The target is a bacterial glutaredoxin.

Target sequence: MAKVVIYTVDYCPYCNKAKKLLKEKCIEFEDHDITANETEGRKQLGEMLGIEGRVSVPQIIINGKHIGGYTDLKALDESGKLDELFNSPTN

Starting nanobody, numbered sequentially along the chain: EVQLQASGGGLVQPGGSLRLSCAASGITSSILKTSWYRQAPGKQREVVATIYVTGRLKYQDSVEGRFTISRDMAKNTVYLQMNSLKPEDTAVYFCNAIIFTGGFEDYWGQGTQVTVSS

All structures and changes in binding described here are computational predictions, and none has been checked by experiment.

The first mutant changes F to Y at position 104, in the binder's CDR3, and predicted affinity decreases sharply. In the starting design, F104 rests against target residues Y7, I34, G41 and Q44. Tyrosine adds only a hydroxyl, which may be costly to bury there, but the mutant cannot be placed reliably on the target, so its contacts offer no test of that idea. The starting sequence remains the working design.

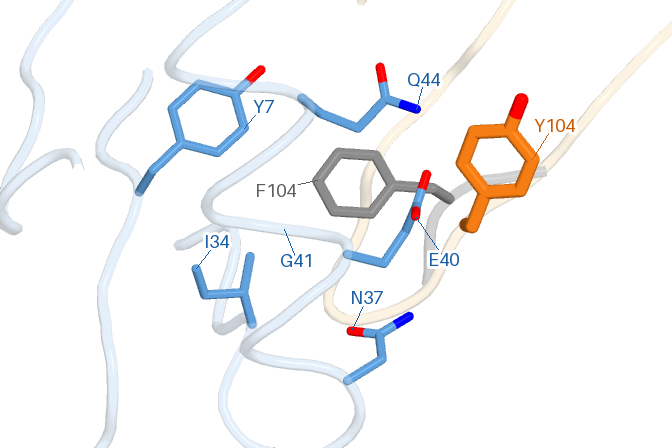
F to Y at position 104, overlaid on the earlier pose, with the old side chain gray, the new one orange and target Y7, I34, N37, E40, G41 and Q44 blue. Dashes in these pictures mark polar contacts in a single prediction; the text counts only contacts that most of the models share.

Two CDR2 substitutions come together, Y to L at position 52 and V to A at position 53, and the calculation strongly disfavors the pair. Beforehand, binder Y52 lies against the target's helical E47 and M48, while V53 only grazes target M48, I61 and G64. Both replacements are smaller and plausibly cover less of this surface. With no dependable model of the new complex, neither can be singled out, and both are dropped.

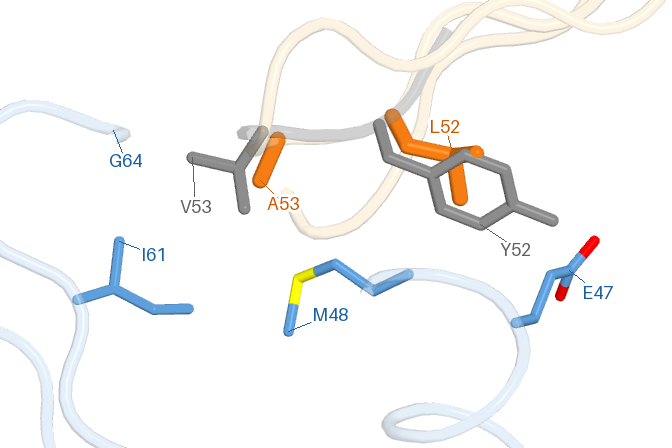
Y to L at position 52 and V to A at position 53, with target E47, M48, I61 and G64.

Combining I to L at position 98 with G to L at position 103, both in CDR3, increases predicted affinity. Neither original residue touches the target consistently, whereas L98 meets target Q44 and L103 meets target A36. Elsewhere, binder L32 trades target M48 for Y7, and binder F104 loses target I34. The added nonpolar contact probably outweighs the losses, though the share of each leucine is unknown. Both enter the working design.

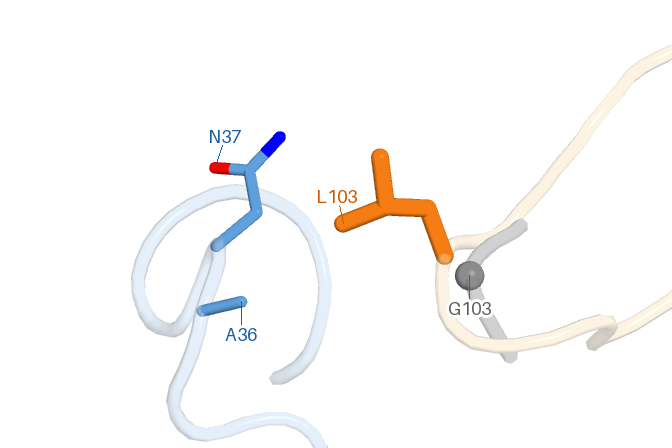
G to L at position 103, beside target A36 and N37.

With L to W at position 98, the binder is predicted to bind worse. Leucine sits against target Q44, but tryptophan contacts target M48 and the binder shifts. CDR1 picks up contacts with target K3, I61 and M48, yet binder S30 loses its hydrogen bonds to target K3 and E30, and binder K33 loses its bond to target Q44. The bulky ring seems to fit only at the expense of these polar interactions, so L98 stays.

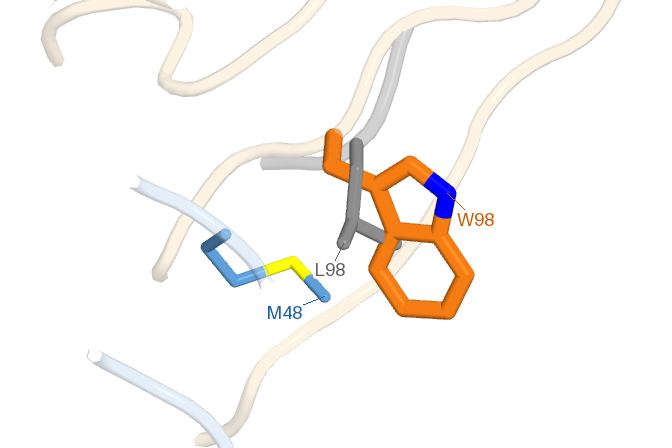
L to W at position 98 near target M48, with the old binder superimposed on the new pose.

In CDR1, S to R at position 29 together with L to A at position 32 leaves predicted affinity about the same. Binder S29 hydrogen-bonds to target H32, and binder L32 leans on target Y7 and Q44; their replacements only brush the surface. Hydrogen bonds to target K3 and Q44 also disappear, while binder T54 gains one to the backbone of target M48. The contacts do not readily explain why these losses cost so little. Neither substitution is kept.

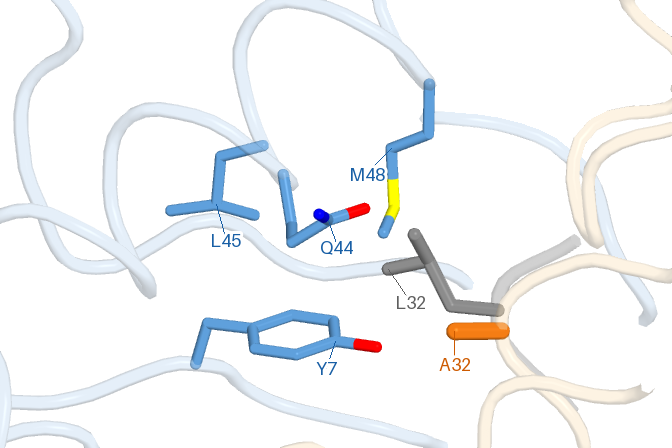
L to A at position 32, with target Y7, Q44, L45 and M48.

Changing V to I at position 53 in CDR2 is strongly favored by the calculation. Valine hardly reaches the target, but isoleucine, one carbon larger, settles against target V5, M48 and I61, a hydrophobic patch formed by strand and helix residues. Binder T54 also gains contact with target H66, and binder F104 regains target I34. The extra reach probably fills space that valine leaves open. I53 joins the working design.

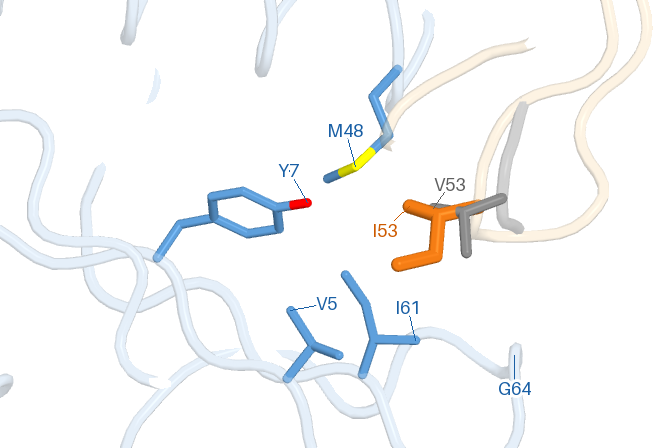
V to I at position 53, among target V5, Y7, M48, I61 and G64.

A mutant with G to R at position 102, in CDR3, is predicted to bind about as well as the working design. Glycine lightly touches target D33, and arginine finds no lasting partner, despite that nearby negative charge. Binder M73 gains contact with target N63, while binder F104 loses target I34. A charge that forms no stable pair apparently adds little, and G102 is retained.

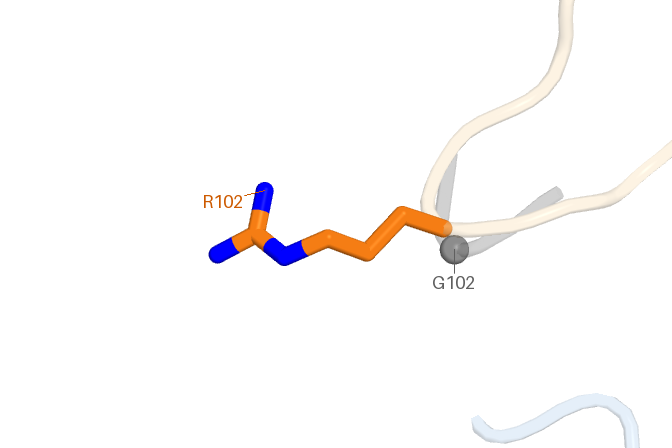
G to R at position 102, with no target residue near enough to be drawn.

Pairing S to P at position 30 in CDR1 with L to R at position 98 in CDR3 greatly decreases predicted affinity. Proline has neither a hydroxyl nor a backbone NH, and it exchanges serine's hydrogen bonds to target K3 and E30 for nonpolar contact with target V5 and I61. Arginine leaves target Q44, forms a salt bridge with target E47 and lies along M48. The binder shifts, also losing hydrogen bonds to target H32 and Q44. The new salt bridge seems unable to offset this disruption, although either substitution could be responsible. Both are discarded.

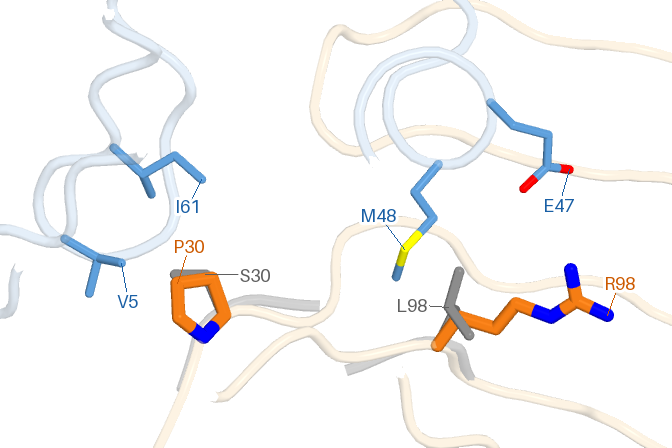
S to P at position 30 and L to R at position 98, with target V5, E47, M48 and I61 and the old binder overlaid on the new pose.

After T to V at position 54 in CDR2, the binder is predicted to bind better. Valine has nearly the shape of threonine, with a methyl in place of the hydroxyl. It preserves the contacts with target M48 and H66 and adds target I61. A fully nonpolar side chain likely suits the hydrophobic patch that binder I53 already occupies. V54 is carried forward.

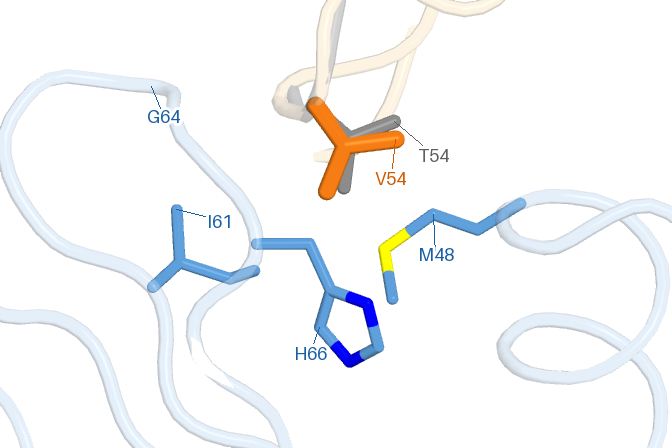
T to V at position 54, with target M48, I61, G64 and H66.

The substitution I to V at position 53 is disfavored by the calculation. Isoleucine's close fit against target V5, M48 and I61 gives way to glancing contact with M48, I61 and G64. This reversal suggests that the longer side chain still matters with V54 beside it, and the working design keeps I53.

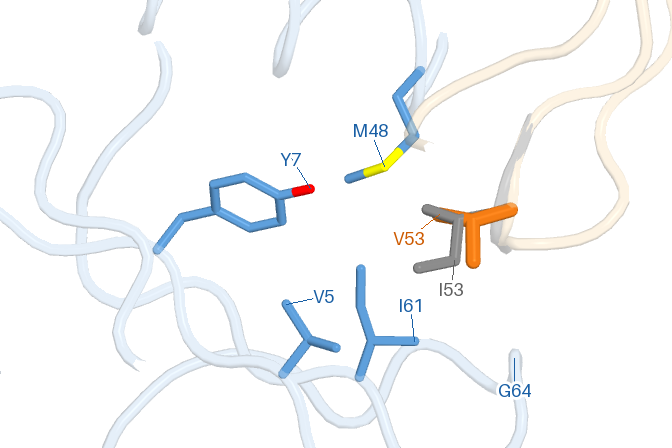
I to V at position 53, with target V5, Y7, M48, I61 and G64.

With S to N at position 30, predicted affinity decreases. Serine hydrogen-bonds to target K3 and E30, and its backbone also bonds to E30, whereas asparagine merely skims target H32. Binder S29 loses its bond to target H32, and binder I53 loses target V5. Asparagine is polar too, but its larger amide apparently cannot reproduce serine's geometry. S30 stays.

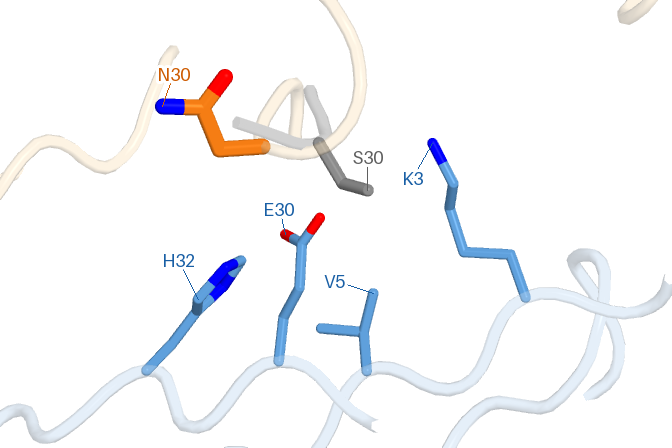
S to N at position 30, near target K3, V5, E30 and H32.

A mutant carrying Y to L at position 52 and L to F at position 103 is predicted to bind much worse. L52 keeps tyrosine's contact with target M48 but loses E47, and F103 gives up target A36 for a faint touch on N37. Binder S29 gains a hydrogen bond to target E30, but binder I53 and V54 both lose target M48, and I53 also loses V5. Both mutants containing L52 fare badly, which hints that tyrosine supports the CDR2 fit, though neither isolates it. The working design is unchanged.

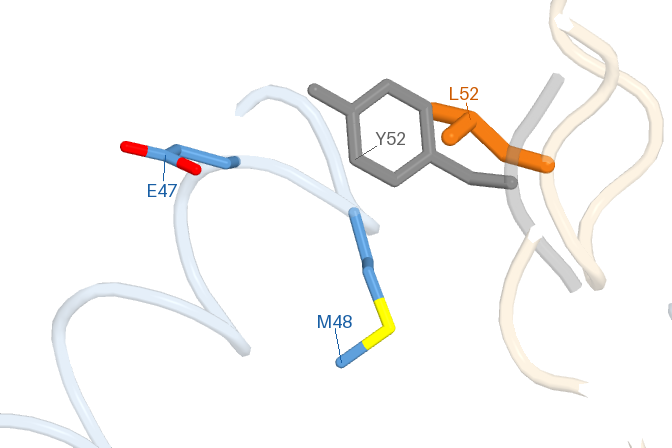
Y to L at position 52, beside target E47 and M48.

Changing R to T at position 56 in CDR2 decreases predicted affinity. Arginine hydrogen-bonds to the backbone of target E47 and stretches along L49 and G50, where the target helix gives way to a loop. The shorter threonine bonds to the backbone of target M48 instead, and binder I53 loses its hold on M48. A replacement hydrogen bond seems insufficient without arginine's reach, so R56 remains.

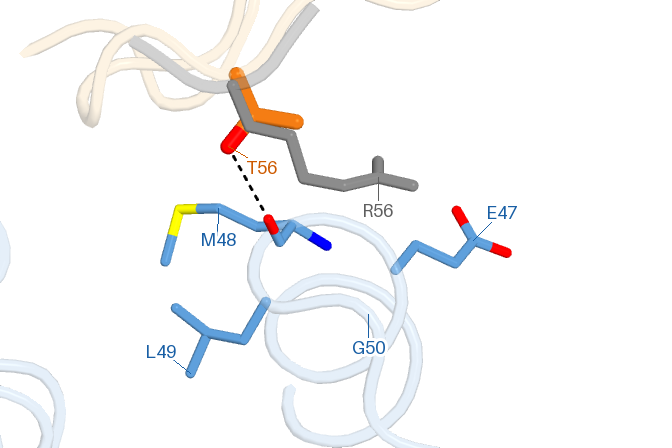
R to T at position 56, with target E47, M48, L49 and G50.

The substitution S to K at position 30 is heavily disfavored by the calculation. Lysine forms a salt bridge with target E30 in place of serine's hydrogen bonds. Binder F104 gains target E40, but binder S29 loses target H32, and binder I53 loses target V5 and M48. As with asparagine, a larger residue here appears to disturb both CDR1 and CDR2, and nearby target K3 may also repel the added charge. Serine is retained.

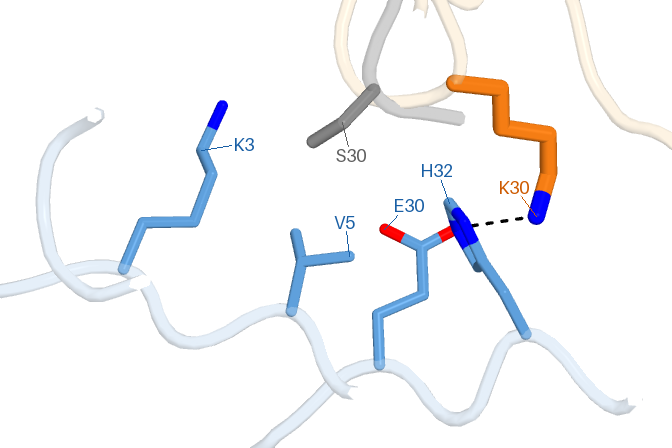
S to K at position 30, near target K3, V5, E30 and H32.

With R to H at position 56, the binder is predicted to bind worse. Like threonine, histidine moves the hydrogen bond from the backbone of target E47 to that of M48 and gives up L49 and G50. Binder I53 again loses target M48. Seeing the same pattern with different polar side chains supports the inference that arginine's length matters, and histidine is not adopted.

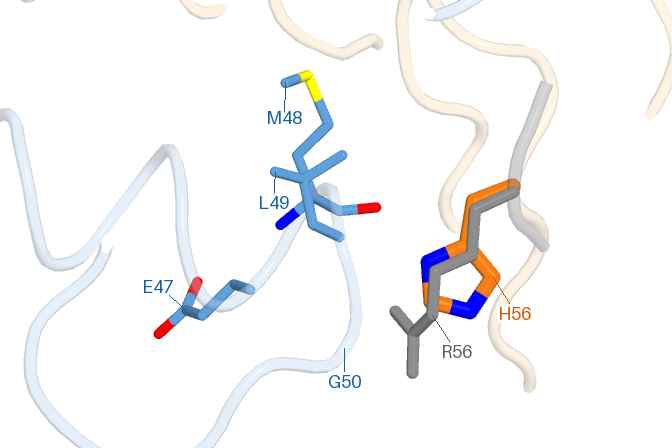
R to H at position 56, with target E47, M48, L49 and G50.

For R to F at position 56, predicted affinity decreases steeply. Phenylalanine rests on target M48 but keeps none of arginine's contacts, and binder I53 once more loses M48. Unlike threonine and histidine, its side chain cannot hydrogen-bond to the target backbone, which may explain the larger penalty. The working design keeps R56.

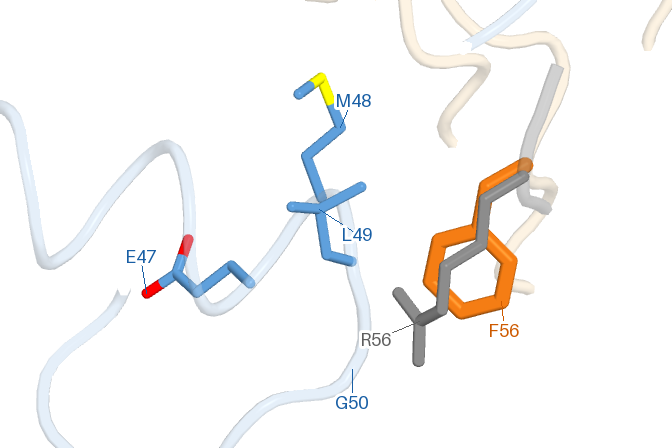
R to F at position 56, with target E47, M48, L49 and G50.

Changing F to W at position 104 is disfavored by the calculation. Tryptophan retains target Y7, G41 and Q44 and extends to I34, N37 and E40. In CDR1, binder S30 gains target V5, while S29 loses its hydrogen bond to target H32. That loss may contribute, but the contacts do not fully explain why broader coverage fares worse. F104 stays.

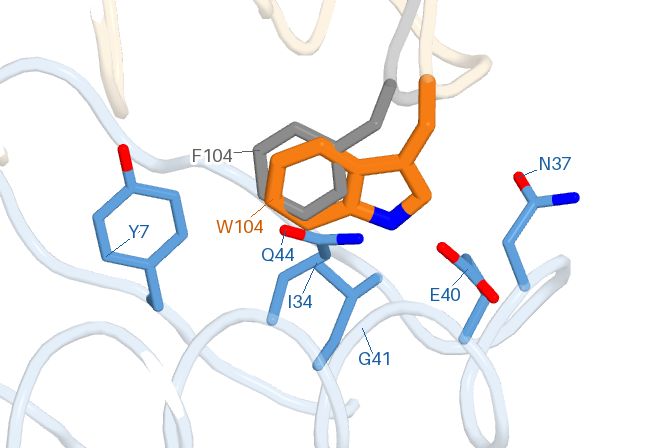
F to W at position 104, among target Y7, I34, N37, E40, G41 and Q44.

The best design overall carries V to I at position 53, T to V at position 54, I to L at position 98 and G to L at position 103. It is predicted to bind far better than the starting nanobody, and its interface is modeled with confidence.

Final sequence: EVQLQASGGGLVQPGGSLRLSCAASGITSSILKTSWYRQAPGKQREVVATIYIVGRLKYQDSVEGRFTISRDMAKNTVYLQMNSLKPEDTAVYFCNALIFTGLFEDYWGQGTQVTVSS

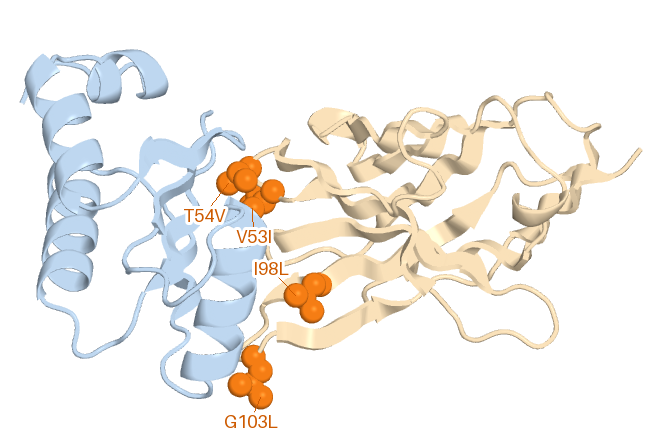
The whole final complex, with the target pale blue, the binder pale orange and the side chains that differ from the start as orange spheres.

Against this target, the predictions favor a binder that covers the hydrophobic patch at target V5, M48 and I61 with branched nonpolar side chains: isoleucine at binder position 53 and valine at 54. Beside them, binder Y52 covers target E47 and M48, and the long arginine at 56 reaches the backbone of target E47. In CDR1, the preference is for a small hydrogen-bonding serine at position 30, facing target K3 and E30. Binder S29 bonds to target H32 and binder L32 meets target Y7, though these two can be replaced together with little predicted effect, while binder K33 engages target Q44 and E47. In CDR3, the calculation favors the leucines at 98 and 103 as a pair, and phenylalanine at 104 against target Y7, G41 and Q44. Binder F100, which like K33 is never varied, lies over target H32, D33 and I34.

The predictions argue against shortening position 53, replacing serine at 30 or arginine at 56, and placing tryptophan at 98 or either tyrosine or tryptophan at 104. A new salt bridge or a larger ring tends to be disfavored when it comes at the cost of the CDR1 hydrogen bonds or the close fit of CDR2 around target M48.